# A nanobody interface on thioredoxin

A phenylalanine on a helix of the target, thioredoxin, distinguished this site: it lay against several hydrophobic side chains from the CDR2 loop of the starting nanobody. The structures and binding effects described here, however plausible, were computed rather than measured.

Target sequence: MSSTVELTKENFDQTVTENEFVLIDFWASWCGPCRQFAPVYEKAAEENPDLVFGKIDTEAQPELAQAFGIQSIPTLMIVRDQVAVFAQPGALPEAALTDVIGQARKLDMDEVRKSVAEQQAQQGE

Starting nanobody: QLQLVESGGGLVQAGGSMRLSCAASRNIALYIVGWHRQAPGKQRELVAKIFLNFGYYADSVKGRFTISRDNTKNTVYLQMNSLKVEDTAVYYCAAYKFSDDEEYWGQGTQVTVSS

In silico complex, binder last:
Amino acid sequence: MSSTVELTKENFDQTVTENEFVLIDFWASWCGPCRQFAPVYEKAAEENPDLVFGKIDTEAQPELAQAFGIQSIPTLMIVRDQVAVFAQPGALPEAALTDVIGQARKLDMDEVRKSVAEQQAQQGE
Amino acid sequence: QLQLVESGGGLVQAGGSMRLSCAASRNIALYIVGWHRQAPGKQRELVAKIFLNFGYYADSVKGRFTISRDNTKNTVYLQMNSLKVEDTAVYYCAAYKFSDDEEYWGQGTQVTVSS
């Protein structure tokens, strides 16, 4: 069985409520680069059993894809404490994915929430 | 139940700025929250929405309006810059979650842009 979890509009809220560190691979079956990224993502899931590796099939879950602003696939996102802290289009090689996960683990989420709030408050001048 | 209260509306001259607030009665971190507006005689239209820290905008307001949230205050904001007479409307805050089909609406706040 895959170490990854299918995310749907029915289970998304529960998943990010119950888990403080969720990765998301946005994909579709017609997408060649998505198929190339899938084994890299699944290996990372096996190596990081303390983290949740979700997948969103953008064909089956268009409302979720729209809410995240997905305009190209594959896209990798990381959600920590209900804040999206990383978003990158394109298939990542294994070393880059490992590095991104390591950096995301080191984040100080109080600092992240403060930075996001300050940046949003200063927009619109 | 989730209650939403809009504030910050009023009268402003064209070219001016205004910030609307939508205060929620409980945690809305996982809600999709949208600002909608309805001008007299027109259908209600989505202006902007926010999910987590991602904001999305109608074409008519891109570059002028910014949606943001402060989850410690359970509040979503709409910063409106470079206001036009065409922005005159009642602005409503609405919220829903993916796992819940119920939509919650505030009572609205009037924004009037004078030339």

Residues were numbered sequentially along each chain, not by an antibody scheme. Each change was made to the running best, initially the starting nanobody.

## The CDR2 loop

N53F replaced the binder's Asn53, which rested against target Ala84 and hydrogen-bonded to its backbone. In this variant, predicted recognition of the target was poorer than in the running best. No reliable pose emerged, but phenylalanine's side chain cannot make that bond, a plausible cause.

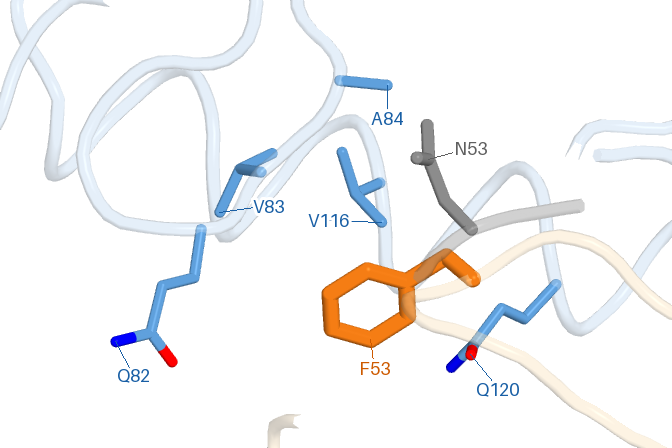
N53F near target Gln82, Val83 and Ala84, with the old side chain gray, the new one orange and target residues blue. Throughout, dashed lines are the polar contacts of just the one model drawn; a bond that most other predictions lack is treated as absent in the text.

F51M exchanged a binder ring that lay against target Phe12, Ala67 and Phe68. Owing to this change, the complex was predicted to weaken. Methionine's placement was uncertain, although a flexible chain may have matched this aromatic patch less well.

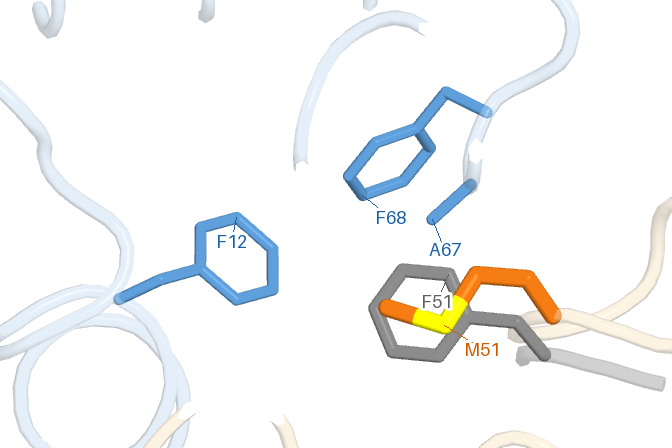
F51M beside target Phe12, Ala67 and Phe68.

L52D put an acid in place of the binder's Leu52, which touched target Phe68 and Val79. Set against the running best, the variant was a weaker predicted binder. Its geometry remained unresolved, but a charge would probably be costly against such nonpolar neighbors.

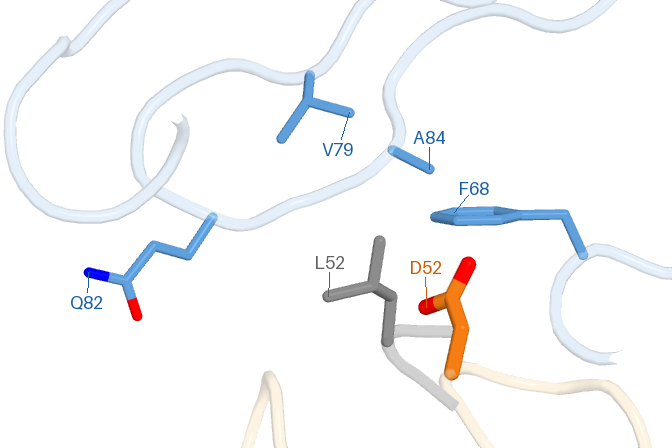
L52D with target Phe68, Val79, Gln82 and Ala84.

## Polar contacts of CDR3 and CDR2

S99N altered the binder's Ser99 in CDR3, which lay against target Asp13 and hydrogen-bonded to it through both backbone and side chain. In this variant, computed recognition about equaled that of the running best, and serine was retained. Asparagine only grazed target Lys9 and Glu10, while binder Lys97 gained a salt bridge to Asp13 that may have compensated.

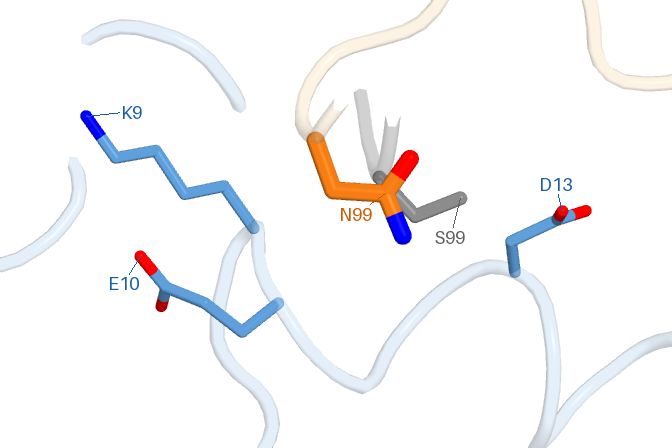
S99N near target Lys9, Glu10 and Asp13.

Y56Q replaced the binder's Tyr56 in CDR2, which touched target Gly69 and hydrogen-bonded to the backbone of Ala67 and Gly69. Owing to Y56Q, the modelled complex strengthened, and this variant became the running best. Glutamine bonded to the backbone of target Gln66 and Ala67 and to the Gln66 side chain, which binder Lys49 also engaged. The flexible amide apparently suited the polar groups at this helix end.

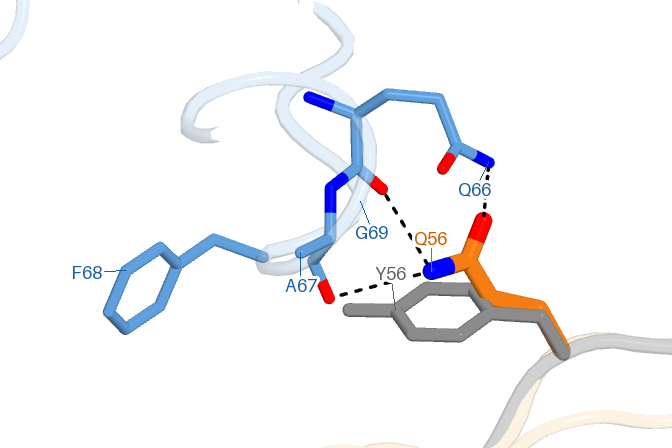
Y56Q alongside target Gln66, Ala67, Phe68 and Gly69.

S99K placed a positive charge where the binder's serine bonded to target Asp13. Set against the running best, the variant was a roughly equivalent predicted binder and was not kept. Lysine merely brushed target Lys9 and Glu10. Binder Lys97 again bridged to Asp13, while framework Thr66 lost a hydrogen bond to the backbone of target Gln123, suggesting that gains and losses balanced.

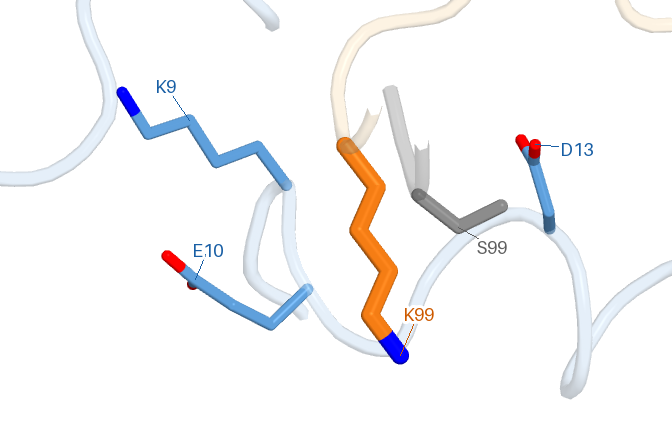
S99K near target Lys9, Glu10 and Asp13.

S99N, now on the Y56Q background, replaced the same partner of target Asp13. Predicted recognition was about level with the running best, which stood. Asparagine contacted target Glu10 and bonded to its backbone, binder Lys97 bridged to Asp13, and binder Phe98 reached target Phe12. These gains perhaps only offset the loss of the serine's bonds and, again, that of binder Thr66.

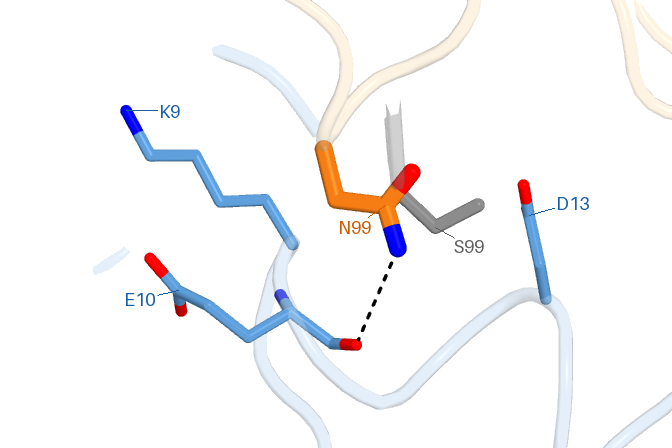
S99N with target Lys9, Glu10 and Asp13.

## Where CDR2 and CDR1 met the target

N53L substituted a similarly sized nonpolar residue for the binder asparagine that bonded to the backbone of target Ala84. Owing to N53L, the complex was predicted to weaken greatly. No dependable pose was obtained, but together with N53F the result suggested that the polar amide mattered here.

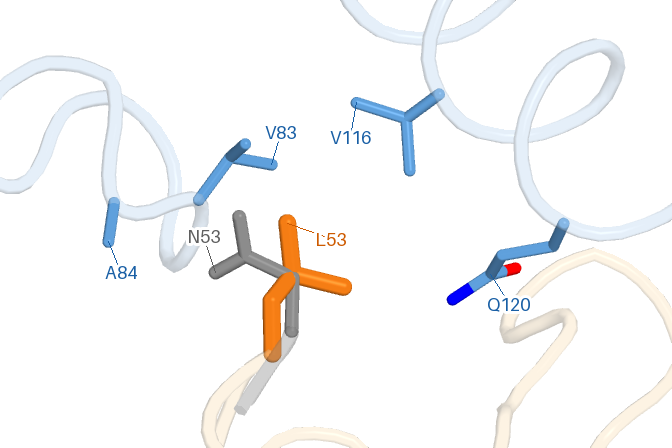
N53L near target Val83, Ala84, Val116 and Gln120.

L30R changed the binder's Leu30 in CDR1, which sat against target Asp13, Val16 and Gln82. Compared with the running best, the variant was a far weaker predicted binder. Its contacts could not be assigned with confidence; despite the nearby acid, arginine may have been too long and polar for the space beside Val16.

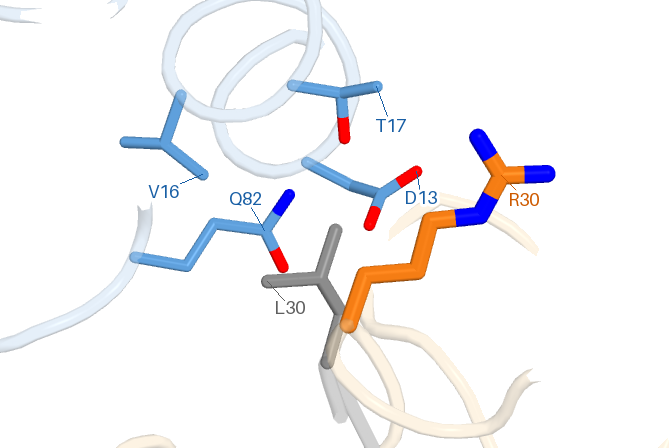
L30R among target Asp13, Val16, Thr17 and Gln82.

F54M replaced the binder's Phe54 in CDR2, which contacted target Phe68, Met77 and Ala84. In this variant, predicted recognition was greatly improved over the running best, and the change was carried forward with Y56Q. Methionine touched the same residues, so the contacts alone did not explain the gain. Its flexibility may have allowed an easier fit between helix and strands.

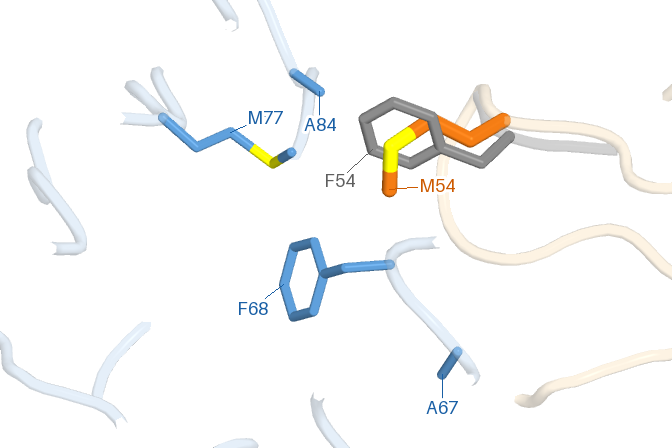
F54M beside target Ala67, Phe68, Met77 and Ala84.

L30D introduced an acid where the binder's leucine met target Asp13, Val16 and Gln82. With this change, the modelled complex weakened sharply. Aspartate lost Val16 and only skimmed Asp13, Thr17 and Gln82. Binder Asn53 and Phe98 gained contacts with target Val83 and Asp13, respectively, but bonds to the target's Gln66 side chain and packing against its Glu63 disappeared. Lost hydrophobic contact and repulsion from Asp13 were likely contributors.

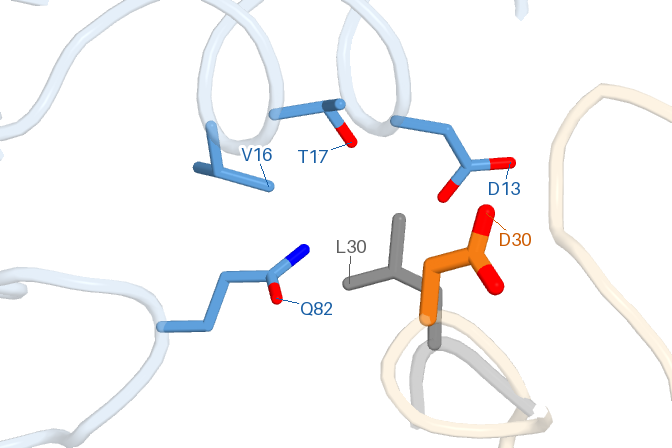
L30D among target Asp13, Val16, Thr17 and Gln82.

L30G removed the same leucine side chain from that patch altogether. Set against the running best, the variant was expected to bind far more weakly. Glycine scarcely reached target Asp13 and Gln82, although the backbone of binder Phe98 gained a bond to Asp13. Since positive, negative and absent side chains all fared badly, the common cause was probably the loss of leucine's packing.

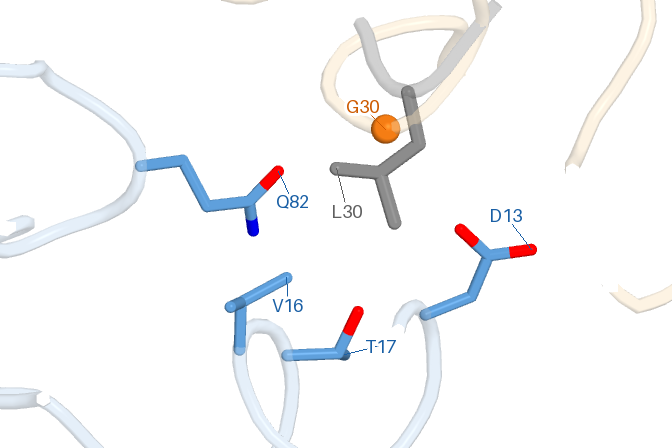
L30G with target Asp13, Val16, Thr17 and Gln82.

## Around the helix bearing Ala67 and Phe68

I32L shifted the branch point of the binder's Ile32, a CDR1 residue that hardly reached target Ala67. In this variant, computed recognition improved, and I32L joined F54M/Y56Q in the running best. Leucine settled against Ala67, presumably because branching farther from the backbone brought a methyl group within reach.

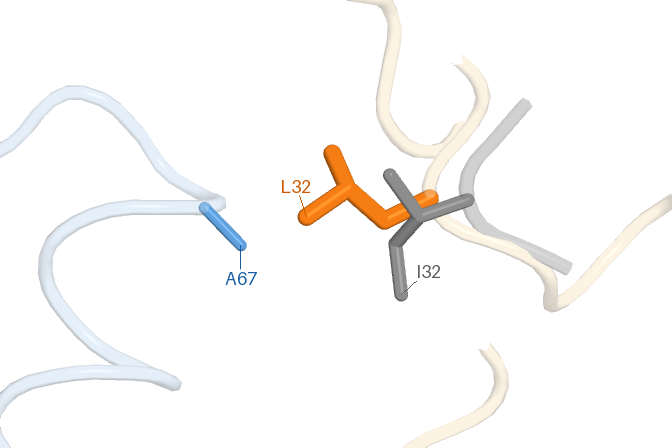
I32L beside target Ala67.

F51W enlarged the binder ring that touched target Phe12, Ala67 and Phe68. Owing to F51W, the complex was predicted to weaken substantially. Tryptophan kept Phe12 and Phe68 and traded Ala67 for Val16 and Val79. Binder Lys49 and Gln56 gained contacts around the helix end, but binder Leu30 lost target Asp13 and Val16, and binder Met54 lost target Phe68. The larger ring seemed to displace its neighbors.

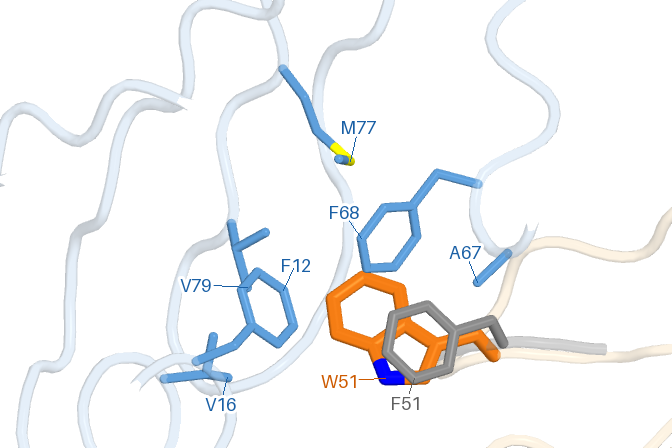
F51W among target Phe12, Val16, Ala67, Phe68, Met77 and Val79.

Y31D changed the binder's Tyr31 in CDR1, which had no persistent contact with the target. Set against the running best, the variant was an approximately equivalent predicted binder, and tyrosine stayed. Aspartate likewise found no lasting partner, which probably explained the tolerance.

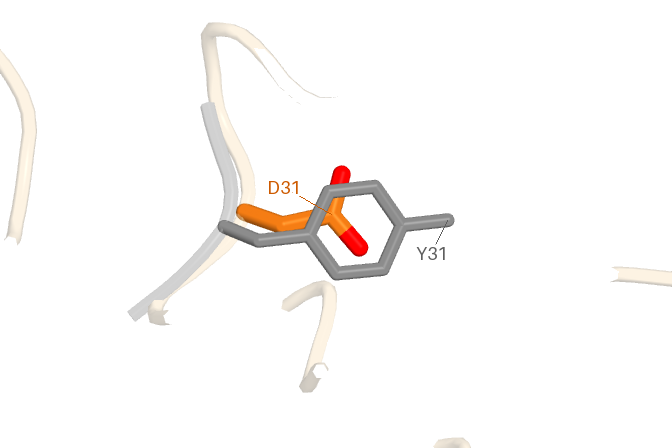
Y31D, with no target residue close enough to be drawn.

Q56N shortened the binder glutamine that bonded to the backbone of target Gln66 and Ala67. In this variant, predicted recognition was poorer than in the running best. Asparagine lost those bonds and only brushed target Gly69, its amide apparently falling short with one methylene fewer.

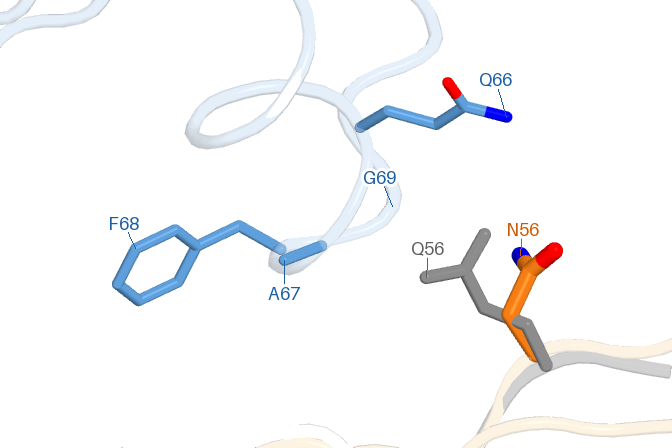
Q56N alongside target Gln66, Ala67, Phe68 and Gly69.

L52R replaced the binder's Leu52, which in the running best rested on target Val79. Owing to L52R, the complex was expected to weaken greatly. No trustworthy pose resulted, but alongside L52D the outcome implied that this nonpolar surface accepted neither charge.

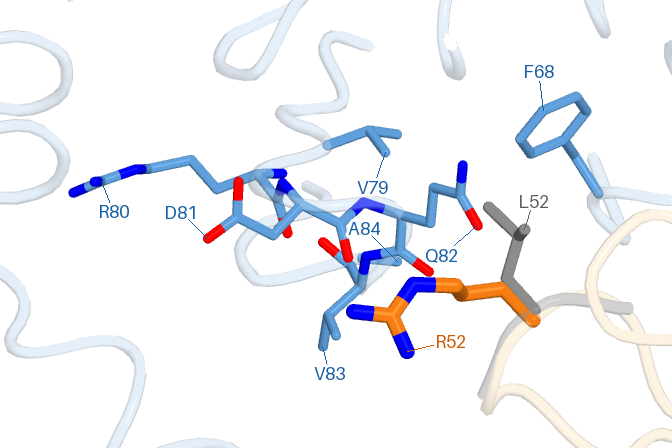
L52R laid onto the earlier design's pose, near target Phe68 and Val79 through Ala84.

## The interface as a whole

The best design overall was I32L/F54M/Y56Q, which had a confidently modelled interface and was predicted to bind far better than the starting nanobody.

Final nanobody: QLQLVESGGGLVQAGGSMRLSCAASRNIALYLVGWHRQAPGKQRELVAKIFLNMGQYADSVKGRFTISRDNTKNTVYLQMNSLKVEDTAVYYCAAYKFSDDEEYWGQGTQVTVSS

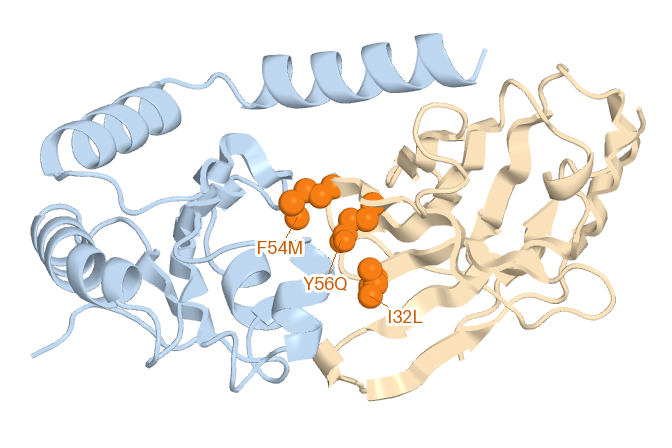
The final complex, with the target pale blue, the binder pale orange and the I32L/F54M/Y56Q side chains as orange spheres.

The predictions favored a closely fitted hydrophobic center. Binder Phe51 lay against target Phe12, Ala67 and Phe68, and binder Met54 against target Phe68, Met77 and Ala84. Leucines at binder positions 30, 32 and 52 covered target Val16, Ala67 and Val79, respectively. Beside these, the favored residues were amides able to reach the target backbone: binder Asn53 at Ala84, and binder Gln56 at Gln66 and Ala67.

The binder's Lys97, Phe98 and framework added further contacts, including a salt bridge from Arg19 to target Glu125, but were never varied. Binder positions 31 and 99 tolerated the changes tried without benefit. The predictions argued against charge at binder positions 30 and 52, glycine at 30, methionine or tryptophan at 51, hydrophobic replacements at 53, and a shorter amide at 56.